Shaping a helical minibinder against a PTS sugar transporter subunit IIA

The starting design was an 82-residue minibinder that laid two helices against PTS sugar transporter subunit IIA from Granulicatella. Every structure and binding outcome here came from computation rather than experiment.

Target sequence: MELIETNHVIFGKESNRDAVLQMLSDRVLELGYSKVDLVPDFLRREEEFSTAIGFGISIPHAKSENVLYPGVFVFKGENKIDWNGEEVRVAIAILTPLEGADTHLQILAKLSRKLMHKEFREALFNASSEEEVVEVLTFEE

Starting binder: MDKEEIKKEIKELGRDFIFEYDEYSDDGKDGIKELVKLFISIFKILKVVFKEMGNDEAVEIMEEAFNDVLEEFKEMLKELEQ

Predicted structure:
Amino acid sequence: MELIETNHVIFGKESNRDAVLQMLSDRVLELGYSKVDLVPDFLRREEEFSTAIGFGISIPHAKSENVLYPGVFVFKGENKIDWNGEEVRVAIAILTPLEGADTHLQILAKLSRKLMHKEFREALFNASSEEEVVEVLTFEE
Amino acid sequence: MDKEEIKKEIKELGRDFIFEYDEYSDDGKDGIKELVKLFISIFKILKVVFKEMGNDEAVEIMEEAFNDVLEEFKEMLKELEQ
């Protein structure tokens, strides 16, 4: 199941959480993965628990009626990102329609298995194009 | 996904984290701590997702499986300090 494509990847200079979430939401909306701006949905999750997971990575996520299709979107910072007091270099956004809890678990489990490997994290940080980011994050067998 | 599949997925993920530590012993105690932080972060996200769906049974099952895995991590850290 292919969840990420090159147009899901954003390289940018935004250096704080809210700006990054807006960039991600704008792309999601532009590509038709959501009905409306998702910043409120992302922030609702952030306010319960920060989605910064360590290693310079955050996993903002939205599961709501506003999400039309499951998807993975990436913001790769050209600068360090202040994620509400934590340092982030890459934000990996996970979108799941309201009825997609199983899909959310499957995406998170696969991503977690990749993220536990230092080599994977370094490949993600060193990726210099949208295509390279997609290759690193593709959930292949 | 029924409750047995949820429990299986959480435990399998935990076993993968534990196996990864054994393969990268050069990181030692610090490596385990970083893996535990990642595992805890993933669990918090899953807990919120299932709780908002009103699936309290899934949350309880995930918490049980999570605690089993966390106990294994604690034993690994204890052994490294000896």

The binder's first helix ran along target Leu105, Ala109, Arg113 and Met116. Its second covered a largely hydrophobic surface including target Phe49, Ile53, Phe55 and Leu108, and ended near the charged Arg45, Glu48 and Lys63. Each variant was built on, and compared with, the best design so far, called the template. Changed residues always belong to the binder.

1. Val49, which packed against target Lys63, Ala101 and His104, was changed to Ile. With this change in place, the binder plausibly bound better in the model. Ile kept the same partners, so its extra carbon may simply have filled the space more completely. This variant became the template.

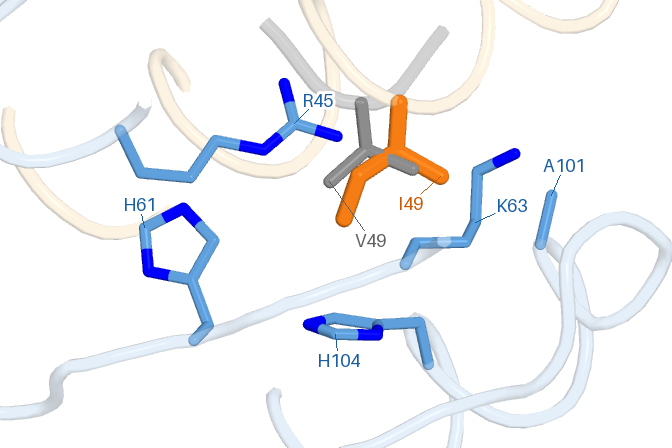
Val49 to Ile near target Lys63, Ala101 and His104, with the old side chain gray, the new orange and target residues blue. In every panel, a dashed line is a polar contact in that particular model; the description keeps to bonds found in a majority of the models.

2. Leu35 to Arg was paired with Glu52 to Gln. Leu35 had grazed target Phe55 and Met116; Glu52 had formed a salt bridge with target Arg45, close to the like-charged Glu48. The variant was predicted to bind less tightly than the template. Arg35 packed on target Met116, and Gln52 hydrogen-bonded to Arg45. Losing the charge pair, or placing a charge beside hydrophobic residues, could have been responsible.

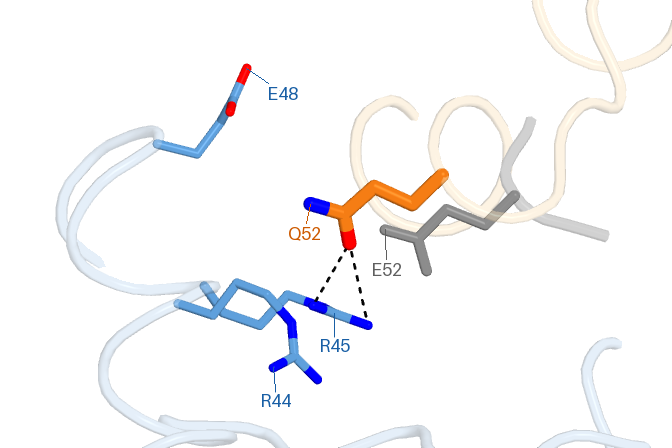
Glu52 to Gln, with target Arg44, Arg45 and Glu48.

3. Ile6, only lightly touching target Leu105, was changed to Tyr. Predicted engagement with the target faded. Tyr packed on target Asp102 and Leu105 and hydrogen-bonded to Asp102, but binder Met1 and Phe50 each lost a contact. The ring may have crowded its neighbours.

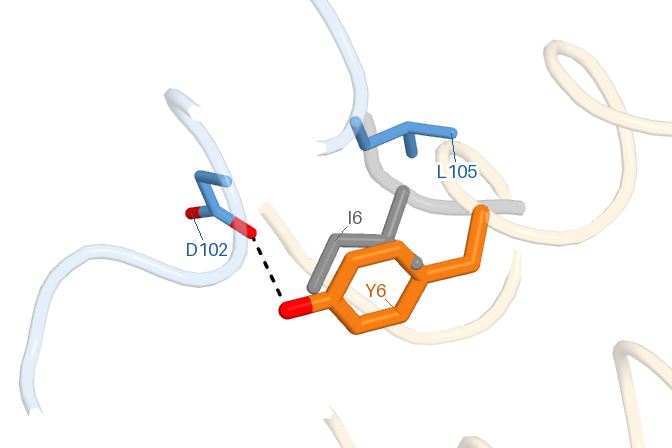
Ile6 to Tyr, with target Asp102 and Leu105.

4. Leu38 to Phe came with Phe50 to Tyr. Leu38 had packed on target Ile53, Phe55, Leu115 and Met116, and Phe50 on target Ala101 and Leu105. With both included, the binder was expected to outbind the template. Phe38 added packing on target Ser112 and a backbone-to-backbone hydrogen bond with Ile53. Tyr50 hydrogen-bonded to target Asp102 and the Ala101 backbone. Fuller packing, the new hydroxyl or both may have helped, and the pair was carried forward.

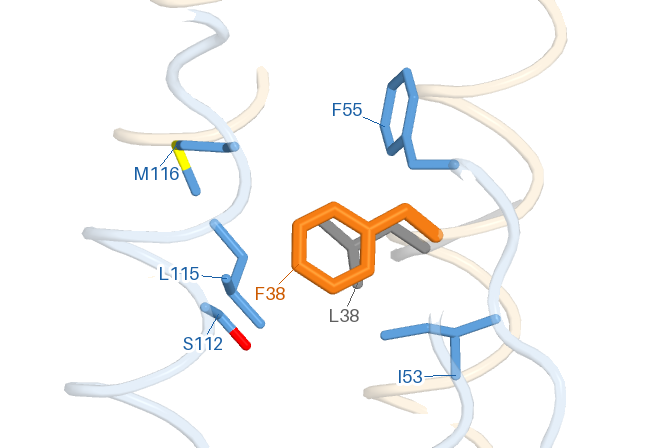
Leu38 to Phe, with target Ile53, Phe55, Ser112, Leu115 and Met116.

5. Leu46, resting on target Leu105 and Leu108, was changed to Met. Following this change, predicted binding was reduced. Met kept both partners, while binder Met1 lost its hold on target Asp102 and Leu105. Branched leucine perhaps fitted this hydrophobic surface better than flexible methionine.

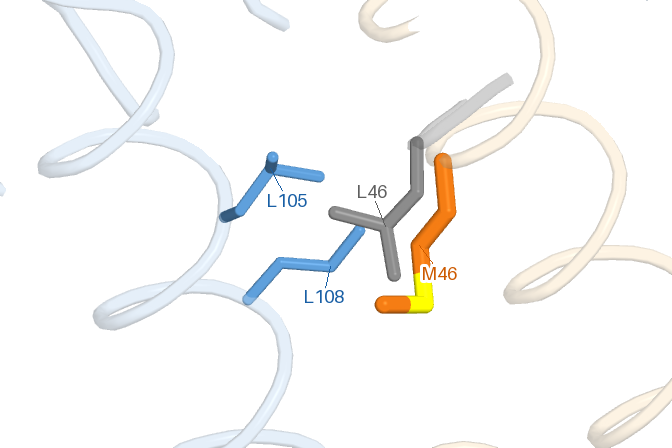
Leu46 to Met, with target Leu105 and Leu108.

6. Phe17 to Tyr was combined with Leu35 to Met. Phe17 had packed on target Met116, and Leu35 had brushed Phe55 and Met116. With these in place, the modelled binder plausibly bound far worse. Tyr17 stayed on Met116, Met35 made no steady contact, and binder Glu34 lost its hydrogen bond to the target Phe55 backbone. The local differences hardly explained so large a drop.

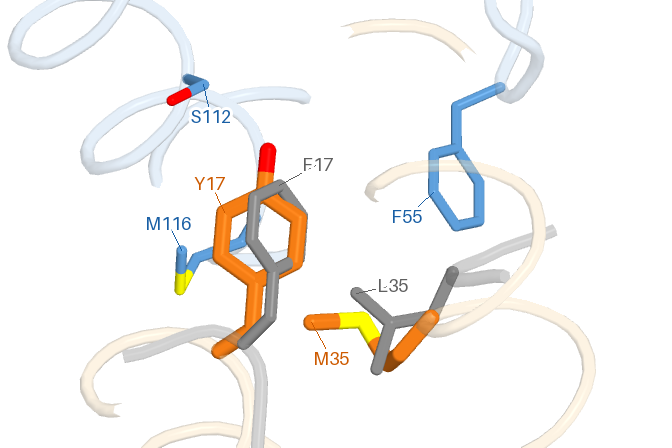
Phe17 to Tyr and Leu35 to Met, with target Phe55, Ser112 and Met116.

7. Leu35 to Phe accompanied Asn55 to Asp. Leu35 lay at the fringe of target Phe55 and Met116, while Asn55, in a binder loop, had no steady target contact. The variant was predicted to bind more tightly than the template. Phe35 packed on target Phe55, and Asp55 remained clear of the target. The meeting of two aromatic rings was an attractive explanation, though neither change was tested alone. Both entered the template.

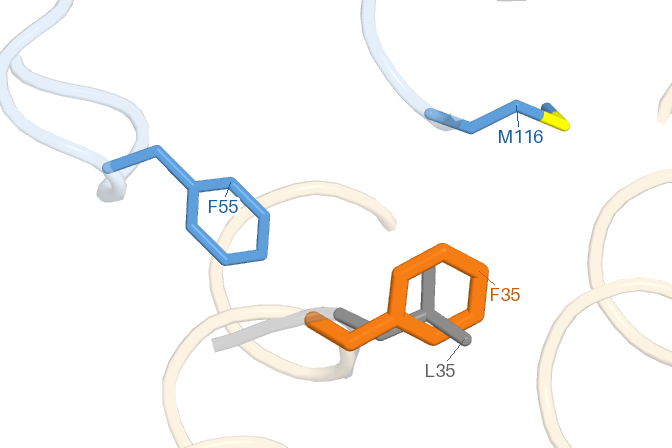
Leu35 to Phe, with target Phe55 and Met116.

8. Glu9 to Val was paired with Leu46 to Ser. Glu9 had packed on target Leu105 and formed a salt bridge with Arg113; Leu46 had covered target Leu105 and Leu108. Predicted engagement fell sharply. Val9 kept only the packing, although binder Glu12 picked up a bridge to Arg113. Small, polar Ser46 scarcely reached either leucine, probably leaving a hydrophobic patch poorly covered, but both changes may have contributed.

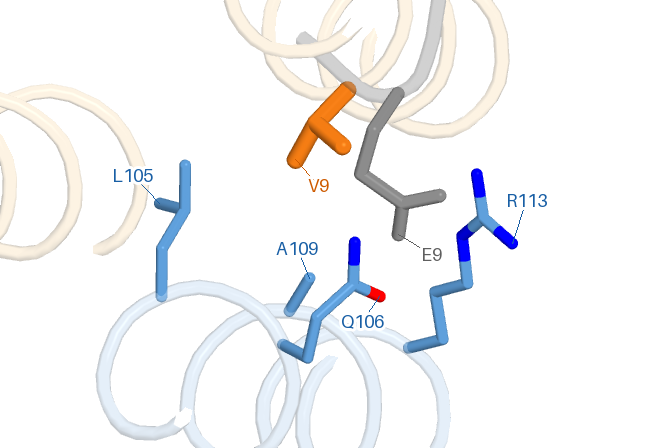
Glu9 to Val, with target Leu105, Ala109 and Arg113.

9. Ile45, packed against target Phe49, Ile59, His61 and Leu108, was changed to Met. With Met there, the binder was expected to underperform the template. The new side chain traded target Ile59 and His61 for Thr51 and Ile53, and binder Met1 lost contacts. Compact, branched isoleucine seemed to suit the site better.

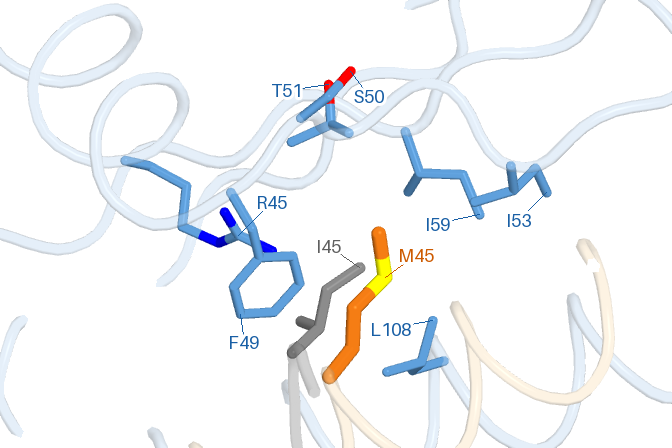
Ile45 to Met, with target Phe49, Thr51, Ile53, Ile59 and Leu108.

10. Glu9 to Trp came with Lys44 to Val. Glu9 had engaged target Leu105 and Arg113, and Lys44 had lain against target Phe49. Following these changes, predicted binding was greatly reduced. Trp9 packed on target Ala109 instead, without a salt bridge, while Val44 stayed on Phe49. Binder Met1 and Ile6 also lost contacts, suggesting that the bulky ring might have disturbed the first helix.

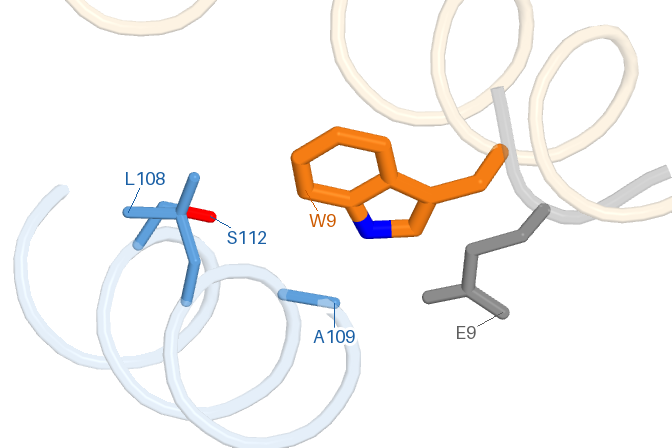
Glu9 to Trp, with target Leu108, Ala109 and Ser112, and the old binder laid onto the new pose.

11. Glu34 to Val was combined with Lys51 to Arg. Glu34 had packed on target Phe55 and hydrogen-bonded to its backbone; Lys51 had no steady partner. With both in place, the binder plausibly bound much worse in the model. Val34 retained the packing, and Arg51 just grazed target Glu48. Valine's side chain cannot hydrogen-bond and favors helices less than glutamate, and either shortcoming might have contributed.

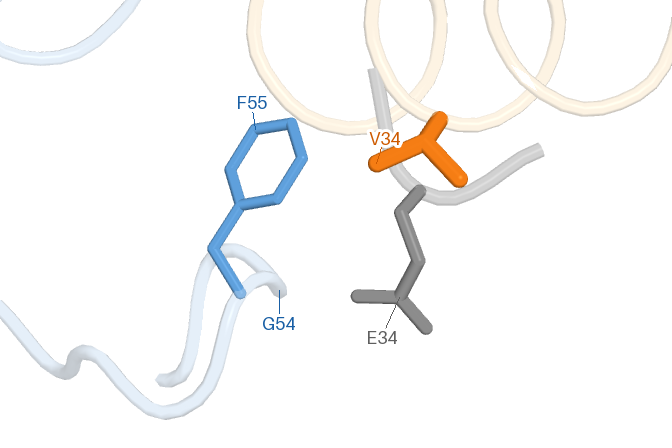
Glu34 to Val, with target Gly54 and Phe55.

12. Ile6 to Val accompanied Phe17 to Ile. The old residues had packed on target Leu105 and Met116, respectively. The variant was predicted to bind far less tightly than the template. Both replacements kept their partners, but binder Glu9, Leu13 and Tyr24 each lost a contact. Two smaller side chains may have altered how the first helix sat.

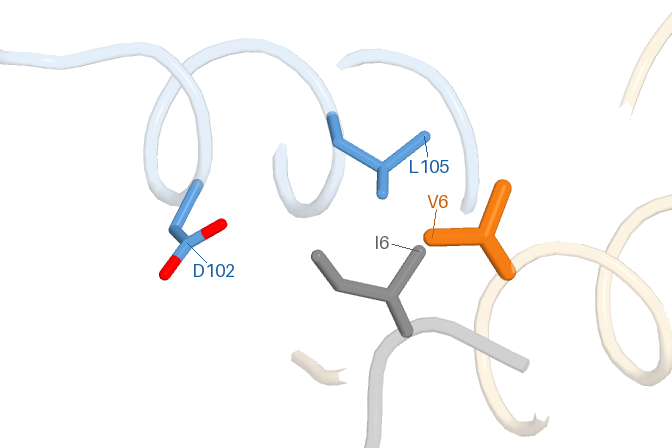
Ile6 to Val, with target Asp102 and Leu105.

13. Glu52, now forming salt bridges with target Arg45 and Lys63 while lying near Glu48, was changed to Asp. Predicted engagement weakened. Asp kept the Arg45 bridge but lost Lys63. Because the charge was unchanged, reach probably mattered: glutamate's extra carbon let it serve both partners.

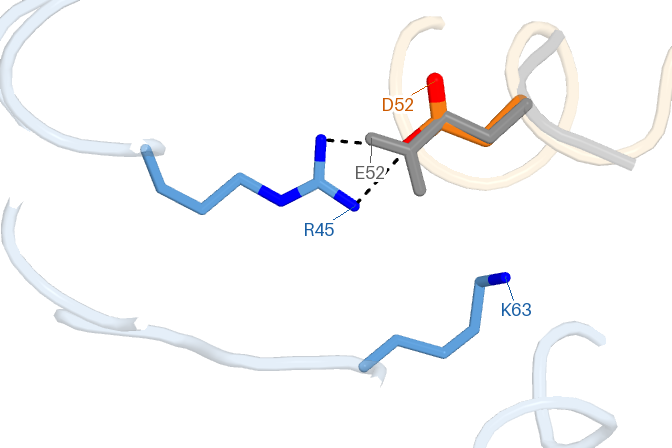
Glu52 to Asp, with target Arg45 and Lys63.

14. Ile6, packing on target Leu105, was changed to Val on its own. With this change included, the binder was expected to track the template closely. Val only brushed target Asp102 and Leu105, so that packing seemed to matter little. This pointed to Phe17 to Ile, alone or in combination, as the source of variant 12's loss. The template kept Ile6.

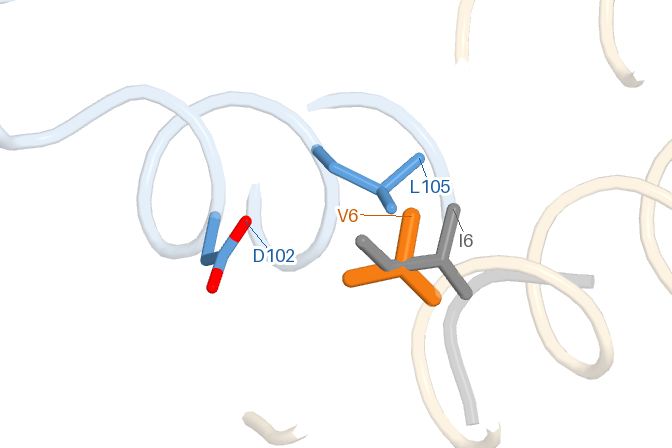
Ile6 to Val, with target Asp102 and Leu105.

15. Glu20 to Leu was paired with Glu52 to Ile. Glu20 had packed on target Met116 and His117, and Glu52 had bridged target Arg45 and Lys63. Following these changes, predicted binding dropped steeply. Leu20 kept both contacts, whereas Ile52 merely packed on Arg45. Losing both salt bridges was a likely contributor, consistent with variant 13, though Leu20's share was unknown.

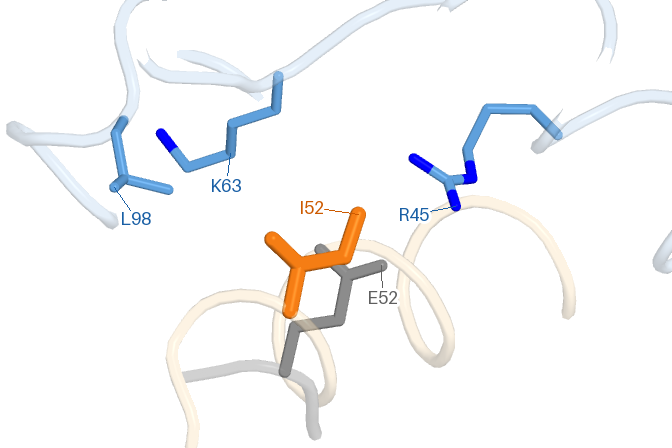
Glu52 to Ile, with target Arg45, Lys63 and Leu98.

16. Gly31 to Asn came with Glu34 to Asn. Gly31 had grazed target Phe55, while Glu34 had packed on it and hydrogen-bonded to its backbone. With these in place, the modelled binder plausibly bound far worse. Asn31 still barely reached Phe55, and Asn34 packed without the hydrogen bond. Binder Tyr24 also lost its links to target Phe55, Met116 and Arg121. As in variant 11, the missing Glu34 bond may have mattered, though it was never isolated.

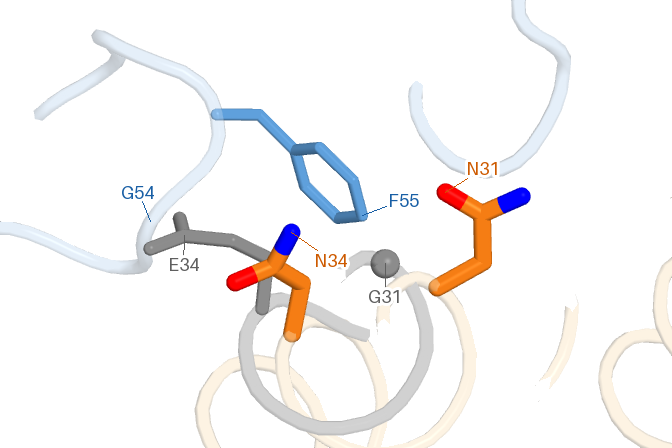
Glu34 to Asn and Gly31 to Asn, with target Gly54 and Phe55.

17. Val48, resting on target Phe49, was changed to Ser. The variant was predicted to bind more tightly than the template. Ser kept that contact and hydrogen-bonded to target Glu48, so a small hydroxyl probably suited this charged edge better than a purely hydrophobic group. The change was kept.

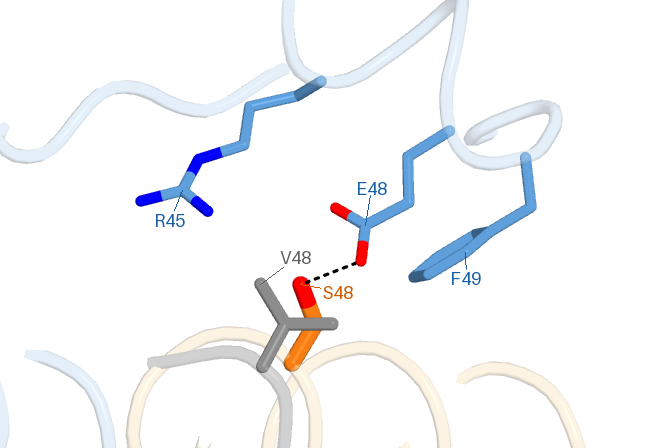
Val48 to Ser, with target Arg45, Glu48 and Phe49.

Variant 17 was the best design overall, predicted to bind far better than the start, with a confidently modelled interface. It carried Leu35 to Phe, Leu38 to Phe, Val48 to Ser, Val49 to Ile, Phe50 to Tyr and Asn55 to Asp.

Final binder: MDKEEIKKEIKELGRDFIFEYDEYSDDGKDGIKEFVKFFISIFKILKSIYKEMGDDEAVEIMEEAFNDVLEEFKEMLKELEQ

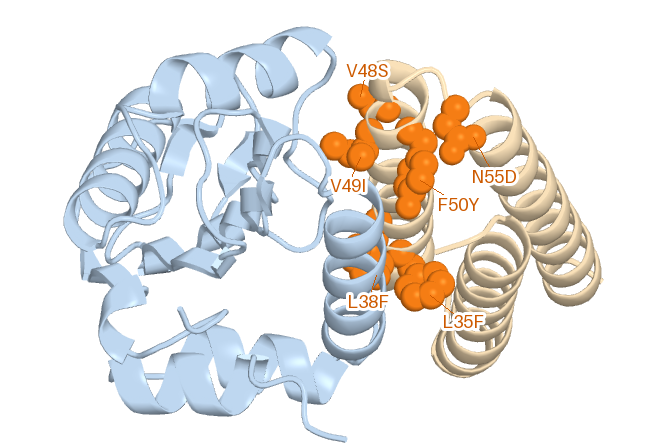
The whole final complex, with the target pale blue, the binder pale orange and side chains differing from the start as orange spheres.

For this target, the predictions favored branched hydrophobic residues along the binder's second helix: Ile45 against target Ile59 and His61, Leu46 against Leu105 and Leu108, and Ile49 against Ala101 and His104. They also favored aromatics, on evidence from paired changes: binder Phe35 and Phe38 around target Phe55, Phe17 on Met116, and Tyr50 beside Ala101 and Asp102.

At the edges, they favored polar groups with the right reach: binder Glu52 between target Arg45 and Lys63, and Ser48 beside target Glu48. Less certainly, they supported keeping binder Glu34 at the target Phe55 backbone and Glu9 near Arg113. They argued against methionine at binder positions 45 and 46, tyrosine at 6, and shortening or neutralizing these glutamates.